The target is ribosome-binding factor A from an unclassified Helicobacter, a protein that helps the small ribosomal subunit mature. The site is a mostly helical surface where hydrophobic side chains lie among polar and charged ones.

Target sequence: MQKNEIIKQKQEAFLQESLSLALASLSDIRINSLTITKVEVSRGKQDVKIYLDKLGIDNEREVLDALKRARNILKEYILNVTGWYAPPKLNFIIDDGLEAQNRLDEIFKQIHKDEKKD

Starting binder, a 123-residue nanobody: QVQLQESGGGLVQAGGSLRVSCAASGRSIGLLNVAWFRQAPGKEREFLAAMNIIGITEYGDSVRGRFTISRDYAKNSVDLQLDGLRPEDTAVYYCAATTTPSSSTSADAFDYWGQGTQVTVSS

In silico complex, binder last:
């Protein structure tokens, strides 16, 4: 693993923890109990992708709208804890764990099918 | 483990100003809910100011408008600016922190405490 990738992974892990605490600190009950599953930072630190666990989200539109309203508070927080000189764009992505599990199941089925040819 | 150390206390004339600071170690100040309390001899500990992870502040009624809480991310510290000081502000000033998100201003909500710094306001 390259040194640049290790630094990126450490930054992403730090942001996953820090943004989780920041969301929990908001007064808006629609978003203050969300679970962040992954954070990805773009190479230039221009974009931060924040993946949210779909379990516990009842109304996706309502949650995403509430996150938009909190966006400036979260950007300011990121600047403060990272020391970055410019605020990143925040992209909230609802992580559908069911879709990921189904894709893994299809992959296992394909592997099993190939082994039967022997 | 989080450790907190206050500094900046001292003797000041009534109407004067003082800045107390709380250096944190073991964890980034940006990952802590932080607060200031004070305690005068023979009195219960009094809530002064708090700031949650995202910078939302709360102040005790006796100090609202006179005291200002802030973070210094470069120094990893939380500061309290004390303006318009009065003799009744004389106390030991304590820094407190917790990793648990909470809106509570009760002393019980904070896990980590400094040893305190004395502020004395003379007439």
């Amino acid at each position: 693993m390259q040194k640049n990738e290790i630094i990126k992974q450490k930054q992403e892990a730090f942001l996953q923890e820090s943004l989780s605490l920041a969301l929990a600190s908001l007064s808006d009950i629609r978003i203050n109990s969300l679970t962040i599953t992954k954070v990805e930072v773009s190479r230039g630190k221009q974009d931060v992708k924040i993946y949210l666990d779909k379990l516990g989200i009842d109304n996706e539109r309502e949650v995403l709208d509430a996150l938009k309203r909190a966006r400036n508070i979260l950007k300011e927080y990121i600047l403060n804890v990272t020391g970055w000189y410019a605020p990143p764009k925040l992209n909230f992505i609802i992580d559908d764990g069911l879709e990921a599990q189904n894709r893994l199941d299809e992959i296992f089925k394909q592997i099993h099918k190939d082994e039967k040819k022997d | 483990q989080v450790q907190l150390q206050e500094s900046g206390g001292g003797l000041v004339q009534a109407g004067g100003s003082l800045r107390v600071s709380c250096a944190a170690s073991g964890r980034s100040i940006g990952l802590l809910n932080v607060a200031w309390f004070r305690q005068a001899p023979g009195k219960e500990r009094e809530f002064l100011a708090a700031m949650n992870i995202i910078g939302i502040t709360e102040y005790g009624d006796s100090v609202r408008g006179r005291f200002t809480i802030s973070r210094d991310y470069a120094k990893n510290s939380v500061d309290l600016q004390l303006d318009g000081l009065r003799p009744e502000d004389t106390a030991v000033y304590y820094c407190a922190a917790t990793t648990t998100p909470s809106s509570s201003t009760s002393a019980d909500a904070f896990d980590y405490w400094g040893q305190g710094t004395q502020v004395t306001v003379s007439s």

Numbering runs sequentially along each chain, not by an antibody scheme. All structures and binding outcomes here are computed rather than measured.

In the binder's CDR1, Arg27 forms a salt bridge with target Glu17, the Gly30 backbone hydrogen-bonds to target Tyr77, and Leu31 rests against target Phe14, Ser18 and Leu21. In CDR2, Asn52 hydrogen-bonds to the target's Ser25 backbone, Ile53 meets target Leu21, Ala22 and Tyr77, and Ile54 covers target Ala22, Ser25, Leu26 and Ile73. Pro101 in CDR3 touches target Ala24, and framework Tyr73 lies against target Asn80 and Val81.

Every substitution below is in the binder, and each variant is built on and compared with the running best, initially the starting design.

## Variant 1

The variant combining Gly30 to Leu and Asn52 to His is predicted to be a severely compromised binder. It has no reliable modelled pose, so its contacts are unknown. Both positions originally hydrogen-bond to the target, at Tyr77 and Ser25, and larger side chains may hinder that close approach.

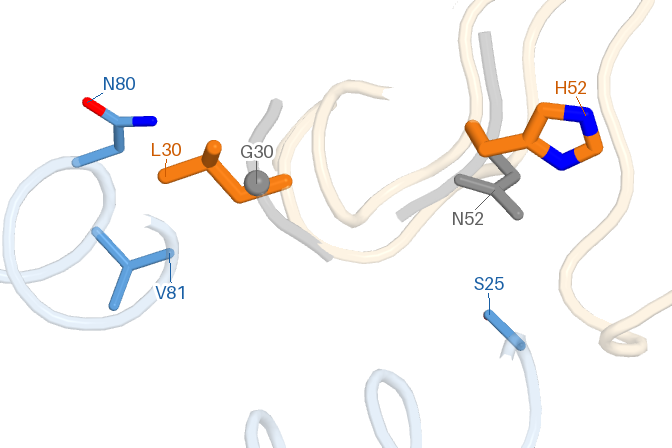
Gly30 to Leu and Asn52 to His with target Ser25, Asn80 and Val81; close-ups show old side chains gray, new ones orange and target residues blue. In every panel, a dashed line is a polar contact in that particular model; the description keeps to bonds found in a majority of the models.

## Variant 2

With Gly30 to Ala, Leu31 to Arg, Asn52 to Thr and Asp108 to Glu, predicted binding strength shrinks sharply. No dependable pose emerges. Arginine brings a charge where leucine met target Phe14 and Leu21, a plausible penalty, though four simultaneous changes prevent assigning blame.

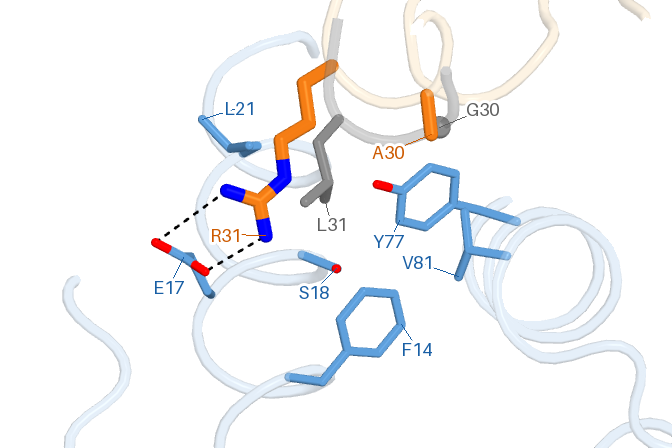
Leu31 to Arg and Gly30 to Ala with target Phe14, Leu21 and Tyr77.

## Variant 3

A variant carrying Arg27 to Tyr, Gly30 to Tyr and Ile54 to Trp is expected to come out far behind the running best. Its placement is uncertain. Tyrosine cannot replace the salt bridge to target Glu17, and the rings at 30 and 54 may be too bulky.

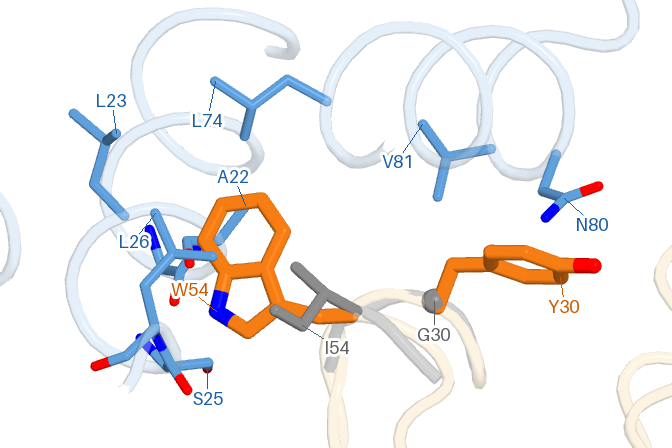
Ile54 to Trp and Gly30 to Tyr, overlaid on the earlier pose, with target Ala22, Leu26 and Val81.

## Variant 4

Following Arg27 to His and Leu31 to Tyr, the complex shows greatly impaired predicted binding, with no trustworthy pose. Histidine is shorter than arginine and mostly neutral, so probably a poor partner for target Glu17. Tyrosine's rigid ring may not fit leucine's place beside target Phe14.

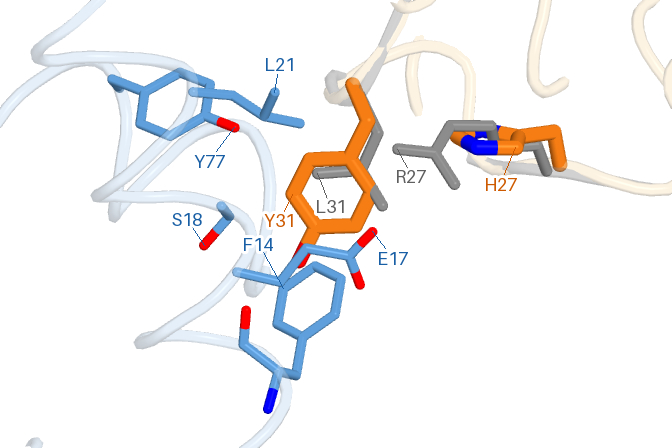
Leu31 to Tyr and Arg27 to His, overlaid on the earlier pose, with target Phe14, Glu17 and Leu21.

## Variant 5

Introduced together, Gly30 to Ser, Ile53 to Thr and Ile54 to Leu strongly impair predicted binding. Modest as the changes look, the binder finds no settled position. Threonine puts a hydroxyl where isoleucine met target Leu21 and Tyr77, and leucine branches differently from isoleucine, which could disturb a snug fit.

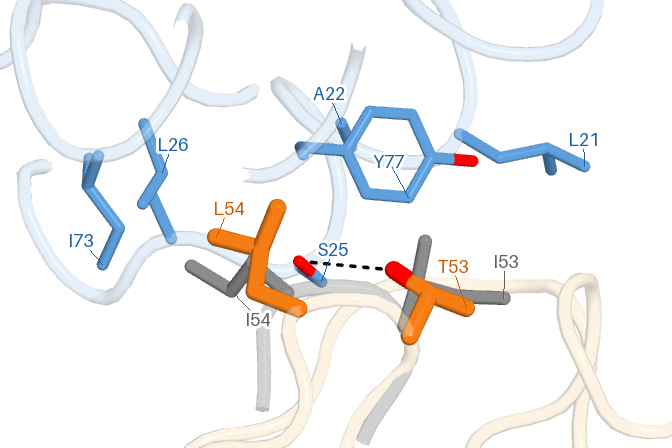
Ile54 to Leu and Ile53 to Thr with target Leu21, Leu26, Ile73 and Tyr77.

## Variant 6

Gly30 to Val, Leu31 to Met and Ile53 to Val give a predicted regression from the running best. Val30 keeps the backbone hydrogen bond to target Tyr77 and adds contact with Val81. Met31 retains leucine's partners and reaches target Glu17, while Val53 loses target Ala22. Binder Asn52 and Ile54 also gain packing against target Ser25 and Tyr77, respectively.

These contacts do not explain the decline: touching more of the target need not mean fitting it better.

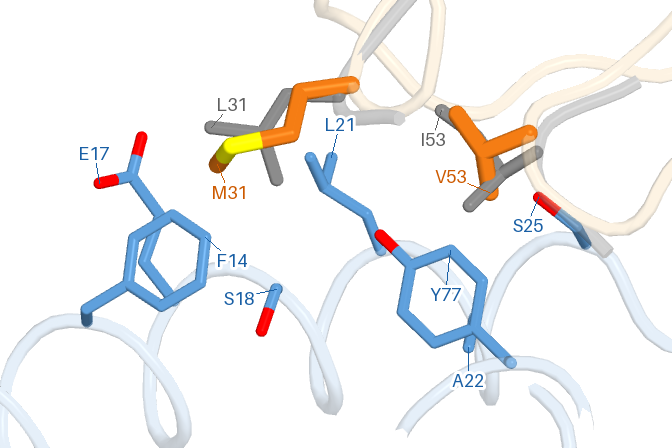
Leu31 to Met and Ile53 to Val with target Phe14, Glu17, Leu21 and Ala22.

## Variant 7

The variant with Arg27 to Ser and Asn52 to Tyr behaves as a badly compromised binder in the prediction, lacking a credible pose. Serine gives up the charge that paired with target Glu17, and tyrosine is probably too long to reproduce asparagine's hydrogen bond to the Ser25 backbone.

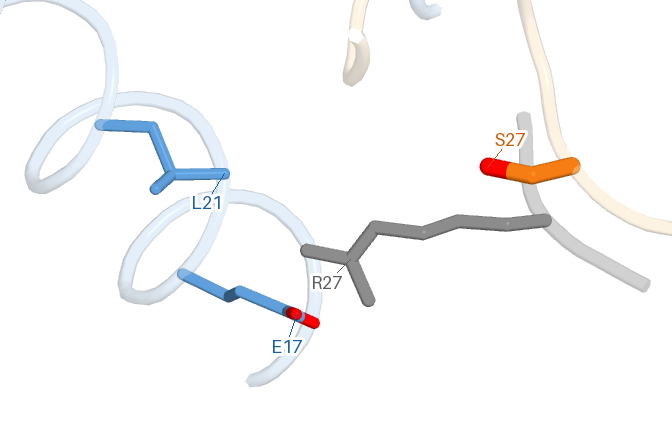
Arg27 to Ser with target Glu17 and Leu21.

## Variant 8

With Ser28 to Asn, Ile53 to Val, Ser102 to Thr and Asp108 to Glu, predicted binding strength grows. Where Ser28 had no stable contact, Asn28 hydrogen-bonds to the backbone of target Val81. Val53 gives up target Ala22 but holds Leu21 and Tyr77, and CDR3 positions 102 and 108 make no lasting contact before or after.

The new hydrogen bond may help, though no substitution is isolated. Valine at 53, also present in variant 6, is evidently tolerable here. All four substitutions carry forward in the new running best.

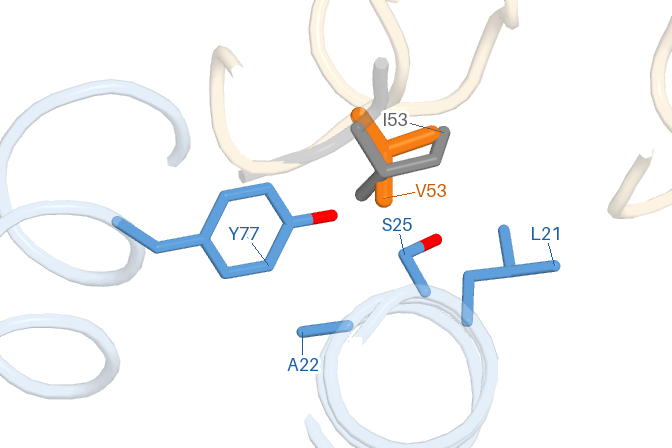
Ile53 to Val with target Leu21, Ala22, Ser25 and Tyr77.

## Variant 9

Arg27 to Phe, Gly30 to Arg, Leu31 to Val and Val53 to Thr should, by prediction, leave the binder far behind the running best. No reliable pose results. The charge facing target Glu17 is removed, position 30 grows, and the hydrophobic side chains around target Leu21 become shorter or more polar. Any of these could contribute.

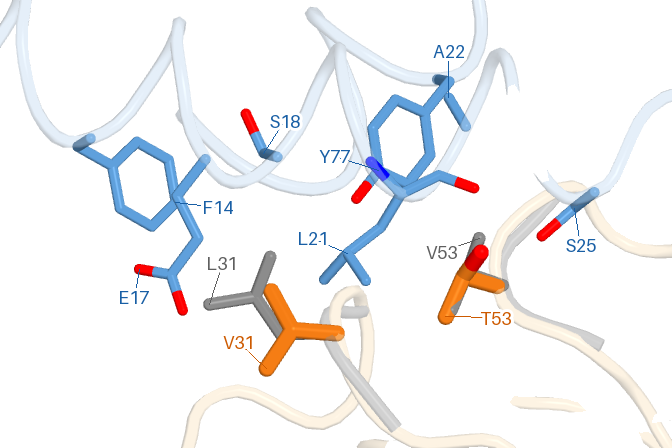
Leu31 to Val and Val53 to Thr, overlaid on the earlier pose, with target Phe14, Leu21 and Tyr77.

## Variant 10

Following Asn33 to Ala, Ile56 to Thr and Thr100 to Arg, the complex shows improved predicted binding. Ile56 in CDR2 only grazed target Ser25, and none of the new residues touches the target consistently. Direct contacts do not account for the gain, although loop shape might.

All three carry forward. In this running best, binder Asn28 lies against target Phe14, and Leu31 also reaches target Glu17.

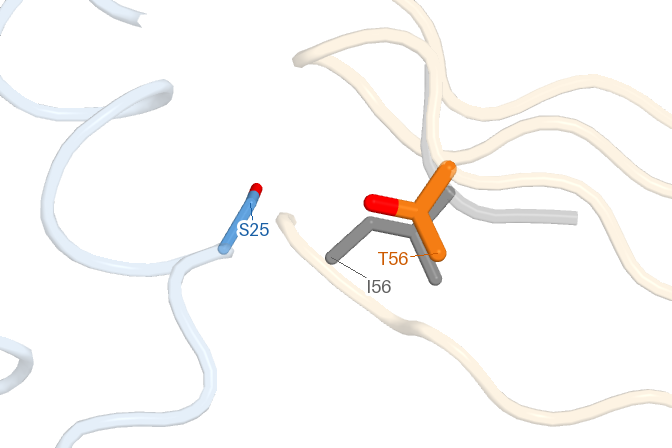
Ile56 to Thr with target Ser25.

## Variant 11

In combination, Leu31 to Trp, Asn52 to His and Ile54 to Ser severely impair predicted binding and leave the pose unresolved. Tryptophan may crowd target Phe14 and Leu21, histidine may miss the Ser25 backbone, and serine offers little to the hydrophobic Leu26 and Ile73.

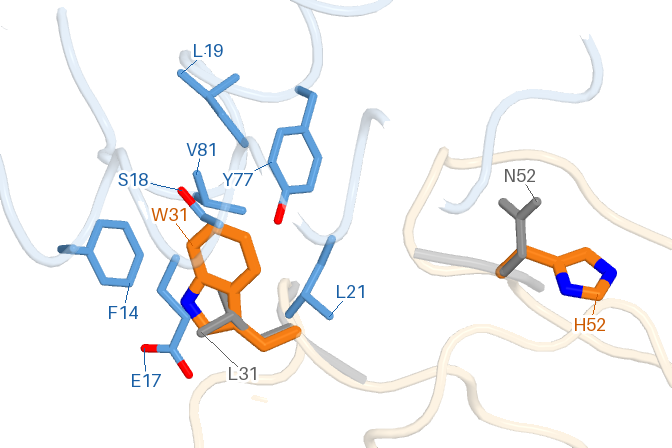
Leu31 to Trp and Asn52 to His, overlaid on the earlier pose, with target Phe14, Leu21 and Tyr77.

## Variant 12

Leu31 to Asp, Asn52 to Gly, Val53 to Ala and Ser103 to Val amount to a large predicted regression, without a dependable pose. Aspartate would put negative charge near target Glu17, glycine removes the amide facing Ser25, and alanine offers less surface to Leu21 and Tyr77. Binder Ser103 had no stable contact to lose.

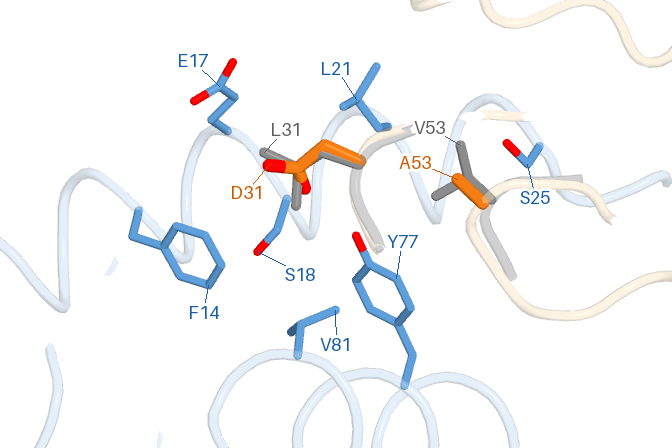
Leu31 to Asp and Val53 to Ala, overlaid on the earlier pose, with target Glu17, Leu21 and Tyr77.

## Variant 13

The variant with Arg27 to Gln, Asn52 to Arg and Ile54 to Pro is modelled as a heavily compromised binder. Gln27 loses the salt bridge to target Glu17, and Arg52 loses the hydrogen bond to Ser25. Pro54 trades target Ser25 for Tyr77 while keeping Ala22, Leu26 and Ile73.

Binder Val53 gains target Ala22, but Asn28 and Leu31 let go of target Phe14 and Glu17, respectively. Much hydrophobic packing survives, suggesting that it cannot make up for the two lost polar anchors.

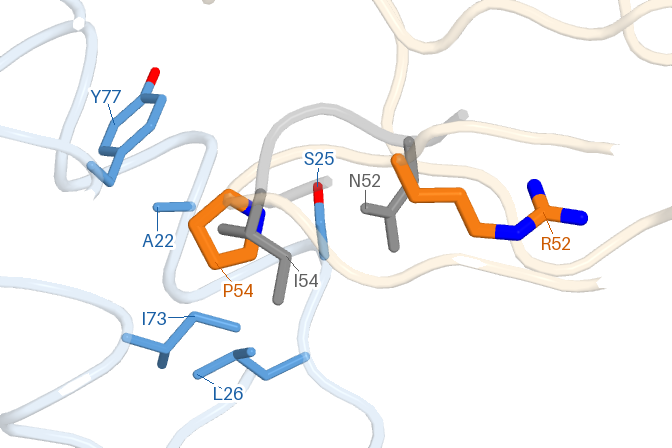
Ile54 to Pro and Asn52 to Arg with target Ala22, Ser25, Leu26 and Tyr77.

## Variant 14

For Leu31 to Gly with Asn52 to Leu, predicted binding strength falls steeply, and no convincing pose remains. Glycine leaves no side chain to cover target Phe14 and Leu21. Leucine is near asparagine in size, but its side chain cannot hydrogen-bond to the target's Ser25 backbone.

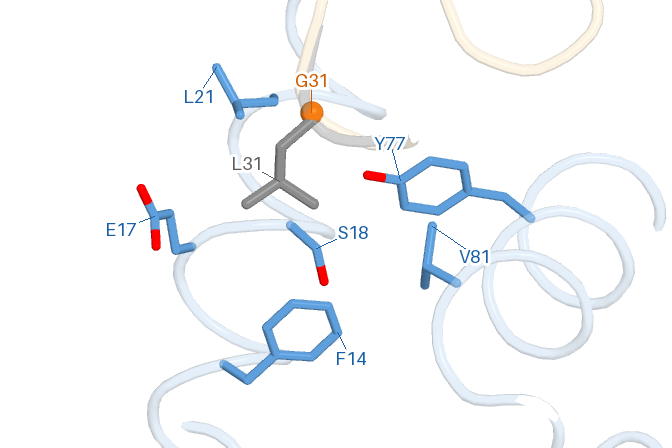
Leu31 to Gly, overlaid on the earlier pose, with target Phe14, Ser18 and Leu21.

## Variant 15

Gly30 to Asn with Asn52 to Gln is expected to finish far behind the running best. Asn30 loses the backbone hydrogen bond and only brushes target Tyr77 and Val81. Gln52 rests on target Ser25 without hydrogen-bonding, suggesting that an amide here needs asparagine's shorter reach.

Binder Ile54 swaps its packing on target Ser25 for a backbone hydrogen bond, and Val53 gains target Ala22. These apparently fail to compensate, and binder Asn28 and Leu31 again release target Phe14 and Glu17.

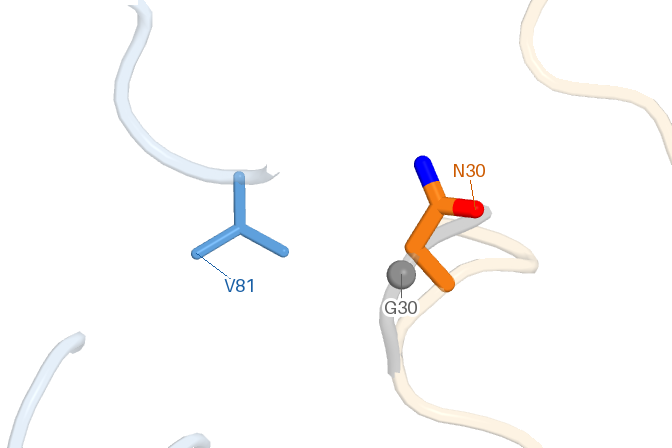
Gly30 to Asn with target Val81.

## Variant 16

Following Asn28 to Gly and Phe110 to Tyr, the modelled complex shows improved binding. Gly28 gives up asparagine's contact with target Phe14, and CDR3 position 110 has no stable contact either way. Elsewhere, binder Asn52 adds packing on target Ser25, and Ile54 gains a backbone hydrogen bond to that residue.

Glycine's flexibility might let the binder seat better, but its effect cannot be separated from tyrosine's. Asn28's contacts are evidently dispensable. Both substitutions carry forward.

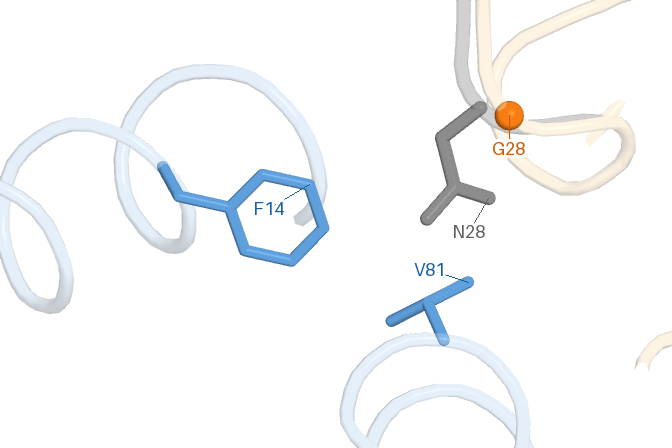
Asn28 to Gly with target Phe14 and Val81.

## Variant 17

Together, Asn52 to Thr, Ile54 to Trp, Thr99 to Phe and Pro101 to Leu greatly impair predicted binding, leaving no secure pose. In the running best, Thr99 skims target Leu21, Pro101 covers Leu21, Ala24 and Ser25, and both CDR2 residues hydrogen-bond to Ser25. Added bulk and the loss of proline's rigidity may disrupt this closely fitted cluster.

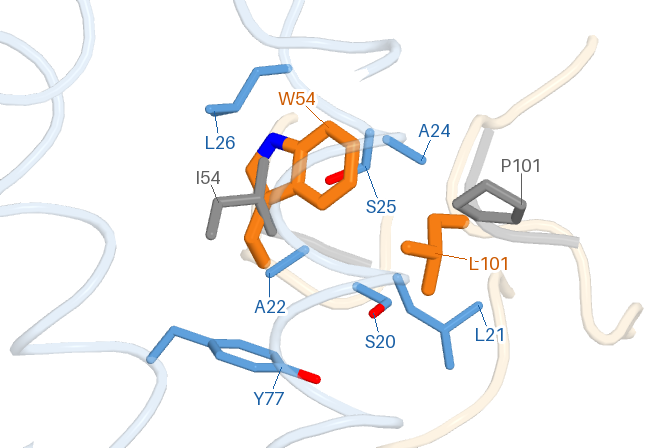
Ile54 to Trp and Pro101 to Leu, overlaid on the earlier pose, with target Leu21, Ala24 and Ser25.

## Variant 18

Gly30 to Met, Leu31 to Ala and Ile54 to Asp produce a large predicted regression, with no reliable placement. Methionine adds bulk near target Tyr77, alanine strips away packing against Phe14 and Leu21, and aspartate would probably bury a charge beside Leu26 and Ile73.

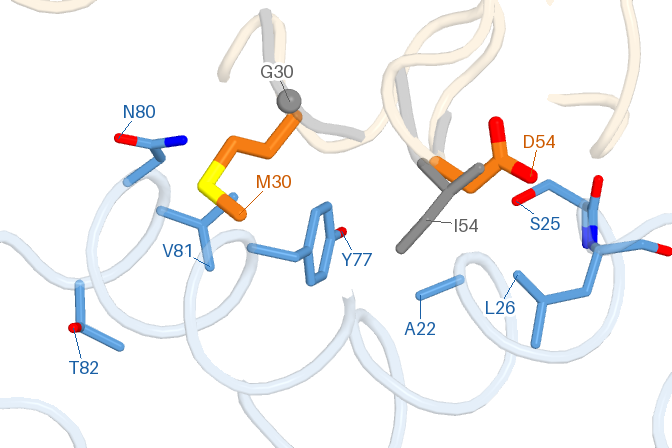
Ile54 to Asp and Gly30 to Met, overlaid on the earlier pose, with target Leu26, Tyr77 and Val81.

## What the target wants

The overall best is variant 16, predicted to bind far better than the start, with a confidently modelled interface. It differs by Gly28, Ala33, Val53, Thr56, Arg100, Thr102, Glu108 and Tyr110.

Final sequence: QVQLQESGGGLVQAGGSLRVSCAASGRGIGLLAVAWFRQAPGKEREFLAAMNVIGTTEYGDSVRGRFTISRDYAKNSVDLQLDGLRPEDTAVYYCAATTRPTSSTSAEAYDYWGQGTQVTVSS

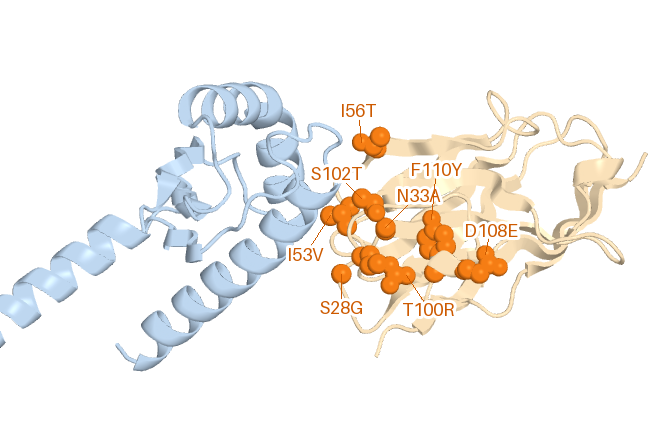
The final complex, target pale blue and binder pale orange, with side chains that differ from the start as orange spheres.

The predictions favor keeping three polar anchors: Arg27's positive charge at target Glu17, the Gly30 backbone at target Tyr77, and Asn52's short amide at the target's Ser25 backbone. Around these they favor medium-sized aliphatic side chains: Leu31 against target Phe14 and Leu21, valine or isoleucine at 53 against Leu21 and Tyr77, and Ile54 across Ala22, Ser25, Leu26, Ile73 and Tyr77. Binder Pro101 and Tyr73 complete the interface, at target Leu21, Ala24 and Ser25 and at Asn80, respectively.

Every variant altering binder position 27, 30, 31, 52 or 54 fares worse, although always with several substitutions at once, so individual preferences remain inferences. The predictions argue against any side chain at 30, against bulky rings, charges or very small residues at 31 and 54, and against polarity at 53. They favor preserving this core and varying the loop positions around it.